Tuning an antibody against a DUF4224 protein

The starting design is an antibody Fv, a pair of heavy and light variable domains, sitting across a helix and a nearby loop of its target, a DUF4224 domain-containing protein from Pseudomonadota. All structures and binding effects here are computed rather than measured, and may be mistaken.

Target: MESPLFLTADELSTLTGFKSPARQVEWLRTKGWRFEVNGNRRAIVARKYAEKMLGCGVPEAQTYQPNFGAMQGA

Starting design: VH: EVQLVESGGGLVQPGGSLRLSCEASEITISDDFMNWVRQAPGKGLEWVSIIFTLGRTNYADSVKGRFTISRDNSKNTMYLQMNSLRAEDTAVYYCARNDDEIEELFWGQGTLVTVSS VL: QSVLTQPPSVSAAPGQKVTISCSGSSSKIIYSYVSWYQQLPGTAPKLLIYDDNKRLSGIPDRFSGSKSGTSATLGITGLQTGDEADYYCGTLDMSISRNVFGGGTKLTVL

In silico complex, binder last:
Amino acid sequence: MESPLFLTADELSTLTGFKSPARQVEWLRTKGWRFEVNGNRRAIVARKYAEKMLGCGVPEAQTYQPNFGAMQGA
Amino acid sequence: EVQLVESGGGLVQPGGSLRLSCEASEITISDDFMNWVRQAPGKGLEWVSIIFTLGRTNYADSVKGRFTISRDNSKNTMYLQMNSLRAEDTAVYYCARNDDEIEELFWGQGTLVTVSS
Amino acid sequence: QSVLTQPPSVSAAPGQKVTISCSGSSSKIIYSYVSWYQQLPGTAPKLLIYDDNKRLSGIPDRFSGSKSGTSATLGITGLQTGDEADYYCGTLDMSISRNVFGGGTKLTVL
Repeated sequence: MESPLFLTADELSTLTGFKSPARQVEWLRTKGWRFEVNGNRRAIVARKYAEKMLGCGVPEAQTYQPNFGAMQGA
Repeated sequence: EVQLVESGGGLVQPGGSLRLSCEASEITISDDFMNWVRQAPGKGLEWVSIIFTLGRTNYADSVKGRFTISRDNSKNTMYLQMNSLRAEDTAVYYCARNDDEIEELFWGQGTLVTVSS
Repeated sequence: QSVLTQPPSVSAAPGQKVTISCSGSSSKIIYSYVSWYQQLPGTAPKLLIYDDNKRLSGIPDRFSGSKSGTSATLGITGLQTGDEADYYCGTLDMSISRNVFGGGTKLTVL
């Protein structure tokens, strides 16, 4: 199993606290996140980037692994 | 019934200033993206400015540096401060909100601004 | 200057059908959701259609929207004299943080 390359709509809703695509984009922009807006007004956020922004992905030590969705997969 | 009521329009000389107000009812103004959109006589719609839910603002190039959008959440009211007015600013000014669910515009009835000597 | 292009006018007789097109100058516009507004003479614009093809509650089913390829279309069937208005397409474009409108189409019912 591999994690999707980009955050899902549900994960964006959890991250931003909004279901509306436009409000998700506005939250990301105001908080200084890196993202793209696709043709459906939806924010595109790379999963590995989001994990790093929240302090995950330390390669030498496993101190905590947040439950940000499916591990290991594509 | 949700209503947006604009006020503050009138006749003003070039170079003058005017402040427009938009009072909302049945909604909380800070929960929506709030816009000013204007329409010169016989012309189409021209987006002017937006204030987002978290306070970020944006402006059309034609008004940048002269107009300021703001809101007062305690009065449930949005404002447009218009400075250095020009004849080409003559228009009906509409308050419009991007609804949270639909994300498209719901409009007030407009207020007329006439800039003339 | 409008990012969305509409014909300046269309006309048809009562009872007939008319369509109004809305097209962008770039593929980014094609992927945004499109809304349609009716502006009756002397009144504010009113939202008719959102998300390309969804009617707002209370809008008669004679009004319809669609999007195909590079353009969006508003369709009006069973034309009535009360449908004479200016019609605008629009969208909230979050990539440039603003609402965008077409230039408007005047509908005449003859």

Numbering runs sequentially along each chain. Antibody residues are marked heavy or light, and unmarked ones belong to the target. The heavy chain covers the helix around Ala22, Arg23 and Glu26, the light chain reaches Gly39 and Asn40 in the loop, and both meet Arg41. Each step starts from the best design so far and is compared with it.

Q: What happens on changing heavy leucine 54 to threonine?

A: Predicted binding stays about the same, and leucine remains. In CDR-H2, leucine rests against Trp27 and Thr30. Threonine leaves Trp27, keeps Thr30 and hydrogen-bonds to Glu26, perhaps an even trade.

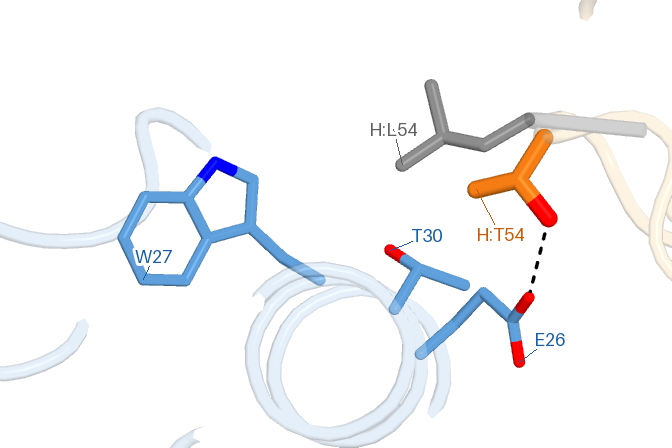
Heavy leucine 54 (gray) to threonine (orange), with target Glu26, Trp27 and Thr30 (blue). Each close-up shows one of several predicted models, with close polar atoms joined by dashes; the text follows the consensus of the predictions, so the two can differ.

Q: What about heavy phenylalanine 33 to asparagine, with light methionine 94 to valine?

A: The pair is far less likely to bind, by the model, and is dropped. Phenylalanine covers Ala22 and Arg23, while methionine nestles among Ala22, Val25, Glu26 and Arg41. The variant cannot be placed reliably, so its contacts are unknown.

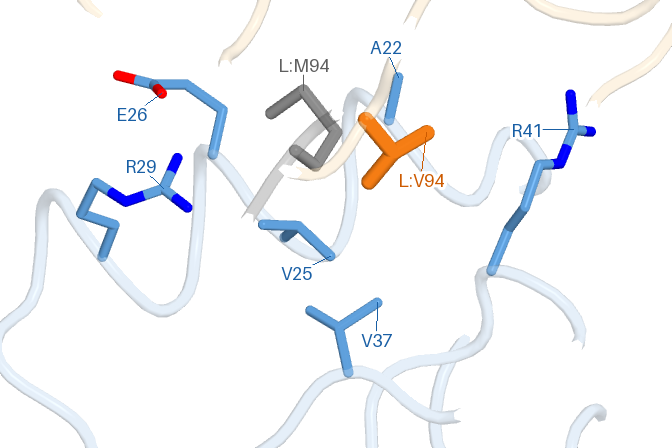
Light methionine 94 to valine, with target Ala22, Val25, Glu26 and Arg41.

Q: How does heavy arginine 56 to leucine fare?

A: It underperforms in silico, so arginine stays. This CDR-H2 arginine forms a salt bridge with Glu26 but sits near the positive Arg29. Leucine lies against Arg29 and Thr30, and its neighbours gain hydrogen bonds to Glu26. The bridge seems worth more than relief from the repulsion.

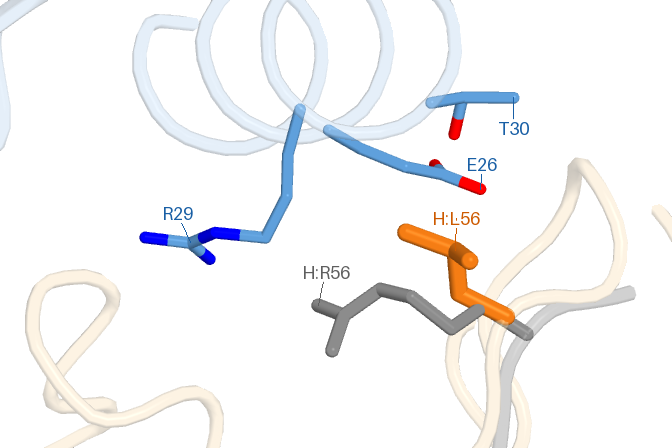
Heavy arginine 56 to leucine, with target Glu26, Arg29 and Thr30.

Q: And heavy threonine 53 to aspartate?

A: The variant is predicted to bind more tightly and becomes the best design so far. Threonine, also in CDR-H2, only grazes Arg23 and Glu26. Aspartate brings a negative charge and forms a salt bridge with Arg23, the likely source of the gain.

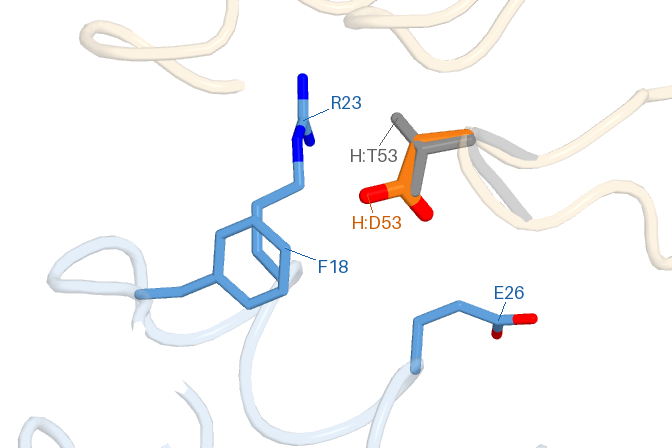
Heavy threonine 53 to aspartate, with target Phe18, Arg23 and Glu26.

Q: What comes of heavy glutamate 103 to tyrosine, with light tyrosine 31 to glutamine?

A: Together they are expected to reduce affinity sharply, and neither is kept. The CDR-H3 glutamate hydrogen-bonds to Ser20 and the Ala22 backbone, and pairs with the charge of Arg41. Tyrosine merely leans on Ala22. Light position 31 touches Gly39 either way, so suspicion falls on the heavy change, though this step does not isolate it.

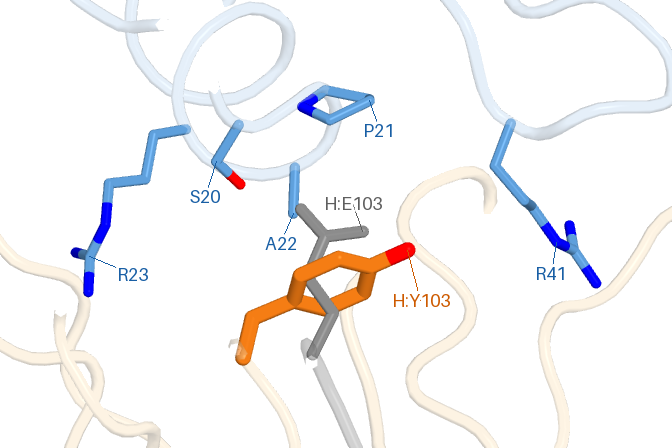
Heavy glutamate 103 to tyrosine, with target Ser20, Ala22 and Arg41.

Q: What does heavy glutamate 103 to aspartate do?

A: Binding is predicted to be weaker, so glutamate stays. Aspartate has the same charge but is one carbon shorter. It loses the hydrogen bonds and salt bridge, scarcely reaching Ala22, and heavy Glu104 also loses its bridge to Arg41. Reach appears to matter alongside charge.

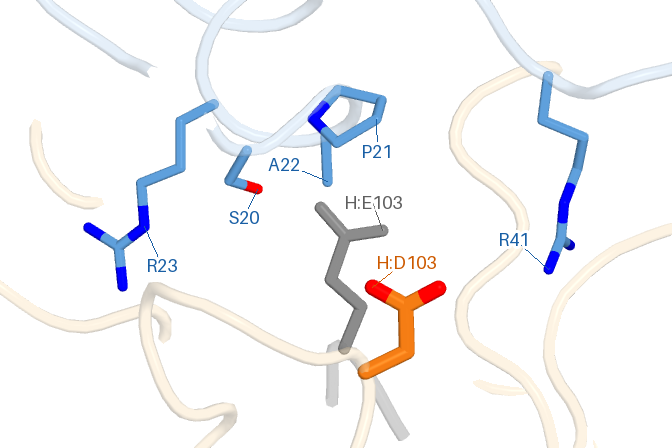
Heavy glutamate 103 to aspartate, with target Ser20, Ala22 and Arg41.

Q: How about heavy aspartate 32 to lysine, with heavy phenylalanine 33 to tyrosine?

A: This CDR-H1 pair underperforms in silico and is set aside. Lysine gives up aspartate's salt bridge to Arg23. Tyrosine keeps the ring's contacts and adds hydrogen bonds to the backbone of Ala22 and Arg23. The lost bridge is a plausible cause, but either change could contribute.

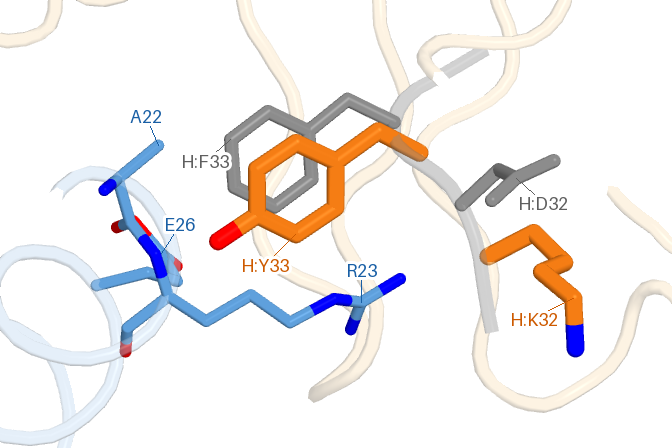
Heavy aspartate 32 to lysine and phenylalanine 33 to tyrosine, with target Ala22, Arg23 and Glu26.

Q: What follows from heavy leucine 54 to asparagine?

A: By the model, binding becomes much less likely, and leucine stays. Asparagine trades packing against Trp27 and Thr30 for hydrogen bonds to Glu26 and Thr30. Threonine also leaves Trp27, at no cost, so that loss alone cannot explain this. Nonpolar contact with Thr30, which leucine and threonine can both offer, may be the difference.

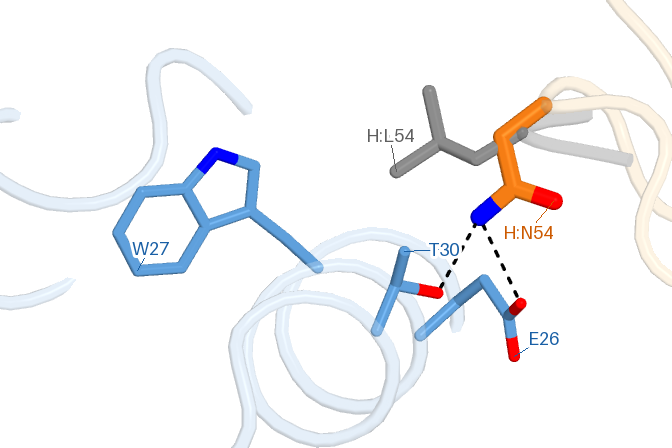
Heavy leucine 54 to asparagine, with target Glu26, Trp27 and Thr30.

Q: And heavy glutamate 103 to tryptophan, with light serine 95 to leucine?

A: This design is predicted to bind far more weakly and is discarded. Tryptophan touches Ala22 but makes none of glutamate's polar contacts, and Arg41 also loses its bonds to heavy Glu104 and light Thr91. Leucine, like serine, only brushes Arg29. The disrupted network around Arg41 is the likelier cause.

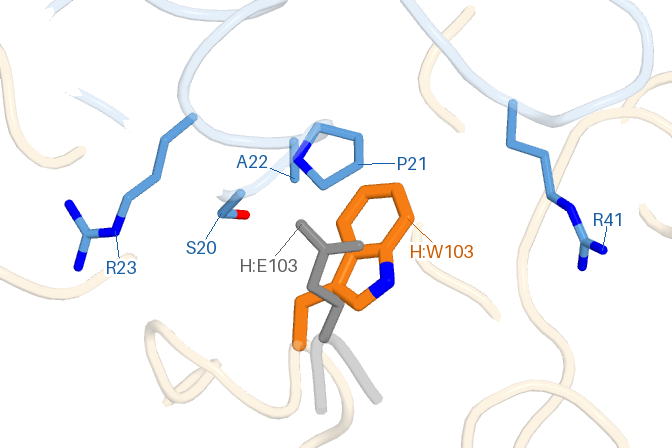
Heavy glutamate 103 to tryptophan, with target Ser20, Ala22 and Arg41.

Q: How does light serine 97 to lysine fare?

A: It is expected to reduce affinity, so serine stays. In CDR-L3, serine hydrogen-bonds to Arg29. Lysine lies against that arginine without the bond, and its positive charge is probably unwelcome there.

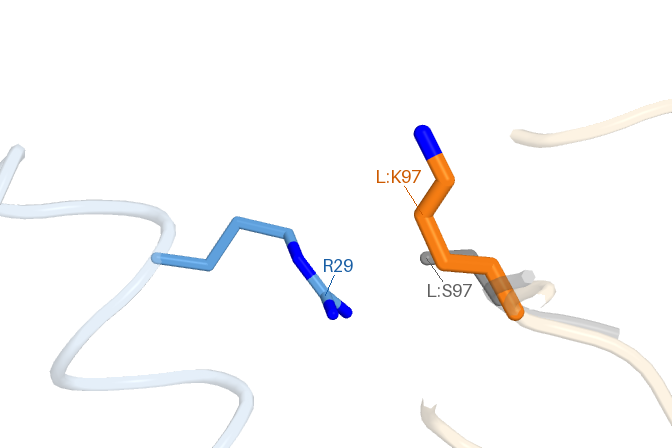
Light serine 97 to lysine, with target Arg29.

Q: What about light serine 95 to asparagine?

A: It outperforms the best design so far in silico and is carried forward. Where serine hardly meets Arg29, the larger asparagine settles against Val37 on a target strand. Heavy Asp100 also regains packing against Arg23. The added contact may explain the gain.

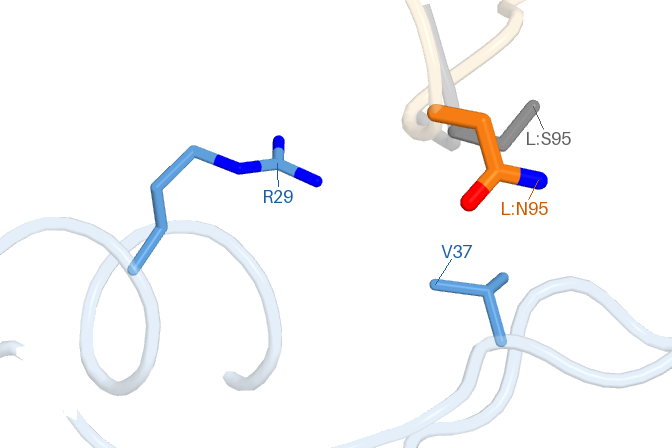
Light serine 95 to asparagine, with target Arg29 and Val37.

Q: What happens with light methionine 94 to isoleucine, plus light asparagine 95 to serine?

A: Predicted binding is much weaker, and both are dropped. Serine undoes the previous step and gives up Val37. Isoleucine keeps most of methionine's contacts but exchanges Glu26 for Val37. Its branched shape may fit less well, though the contacts do not fully explain so large a fall.

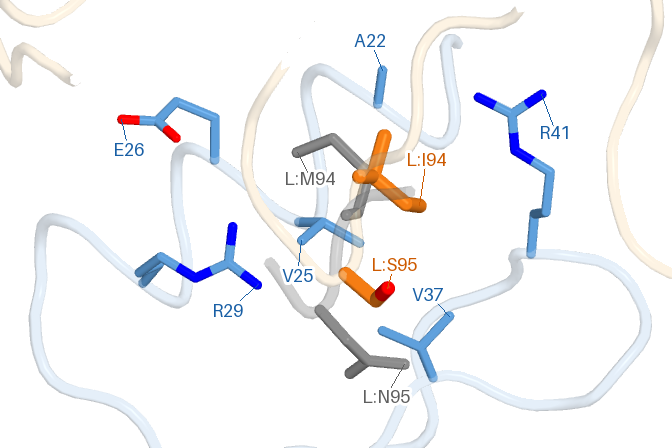
Light methionine 94 to isoleucine and asparagine 95 to serine, with target Val25, Glu26, Arg29 and Val37.

Q: What does heavy phenylalanine 33 to asparagine do alone?

A: It underperforms severely in silico, so phenylalanine stays. Again no dependable binding arrangement emerges, suggesting that the ring over Ala22 and Arg23 helps seat the antibody. This change could account for the second step's result, leaving the effect of valine at light position 94 unknown.

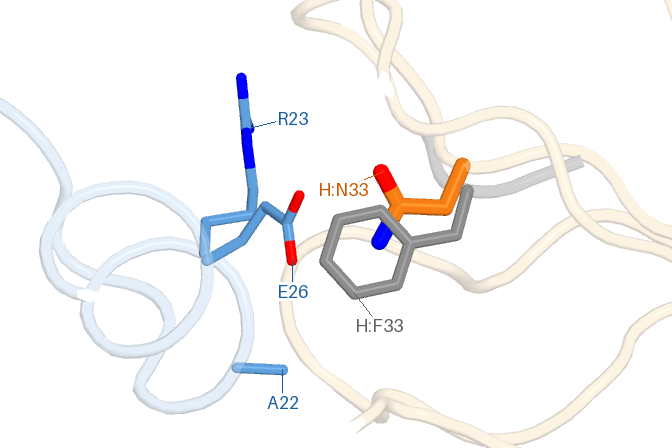
Heavy phenylalanine 33 to asparagine, overlaid on the earlier design's pose, with target Ala22, Arg23 and Glu26.

Q: How about light asparagine 95 to arginine, with light serine 97 to proline?

A: The pair is expected to enhance affinity, and both are kept. Arginine maintains the contact with Val37, proline replaces the hydrogen bond to Arg29 with packing, and heavy Arg56 now reaches Thr30. Unlike lysine, proline meets Arg29 without a positive charge, and it may stiffen the loop. Still, neither change can take the credit alone.

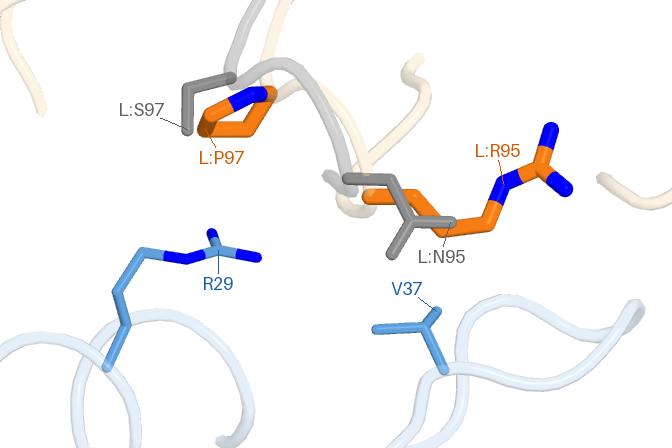
Light asparagine 95 to arginine and serine 97 to proline, with target Arg29 and Val37.

Q: What comes of light serine 32 to glutamate, with light tyrosine 33 to histidine?

A: The model finds this CDR-L1 variant less likely to bind, and it is not kept. Glutamate touches Gly39 and Asn40, but serine's backbone hydrogen bond to Gly39 disappears. Where tyrosine simply rests on Asn40, histidine adds hydrogen bonds to Asn40 and Arg41. These may not repay the lost backbone pairing.

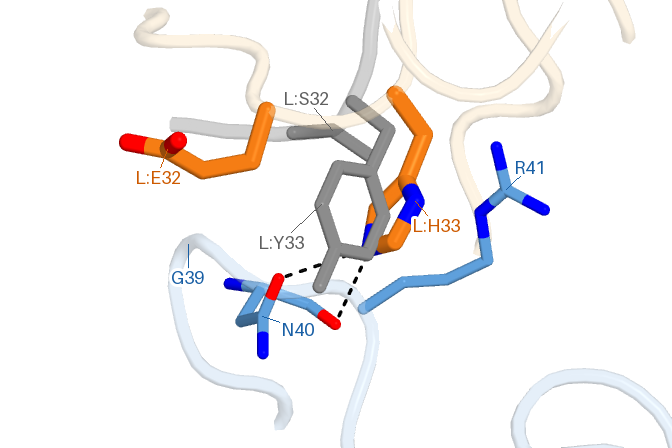
Light serine 32 to glutamate and tyrosine 33 to histidine, with target Gly39, Asn40 and Arg41.

The best design overall carries heavy threonine 53 to aspartate, light serine 95 to arginine and light serine 97 to proline. It is predicted to bind far more tightly than the start, with a confidently modelled interface.

Final design: VH: EVQLVESGGGLVQPGGSLRLSCEASEITISDDFMNWVRQAPGKGLEWVSIIFDLGRTNYADSVKGRFTISRDNSKNTMYLQMNSLRAEDTAVYYCARNDDEIEELFWGQGTLVTVSS VL: QSVLTQPPSVSAAPGQKVTISCSGSSSKIIYSYVSWYQQLPGTAPKLLIYDDNKRLSGIPDRFSGSKSGTSATLGITGLQTGDEADYYCGTLDMRIPRNVFGGGTKLTVL

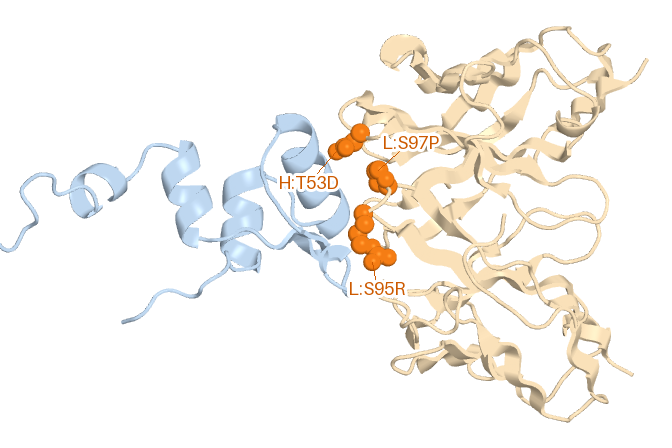
The final complex, with the target pale blue, the antibody pale orange and the changed side chains as orange spheres.

Against this target, the predictions favor matched charges around a nonpolar core. Heavy Asp53 pairs with Arg23, heavy Arg56 with Glu26, and heavy Glu103 and heavy Glu104 with Arg41. Along the helix, they favor an aromatic ring at heavy 33, leucine or threonine at heavy 54, and probably methionine at light 94. Elsewhere they favor a side chain at light 95 that reaches Val37, best of all arginine combined with proline at light 97, and apparently an intact backbone bond from light 32 to Gly39. They argue against shortening or bulking up heavy Glu103, placing lysine beside the target's arginines, and putting asparagine at heavy 33 or 54.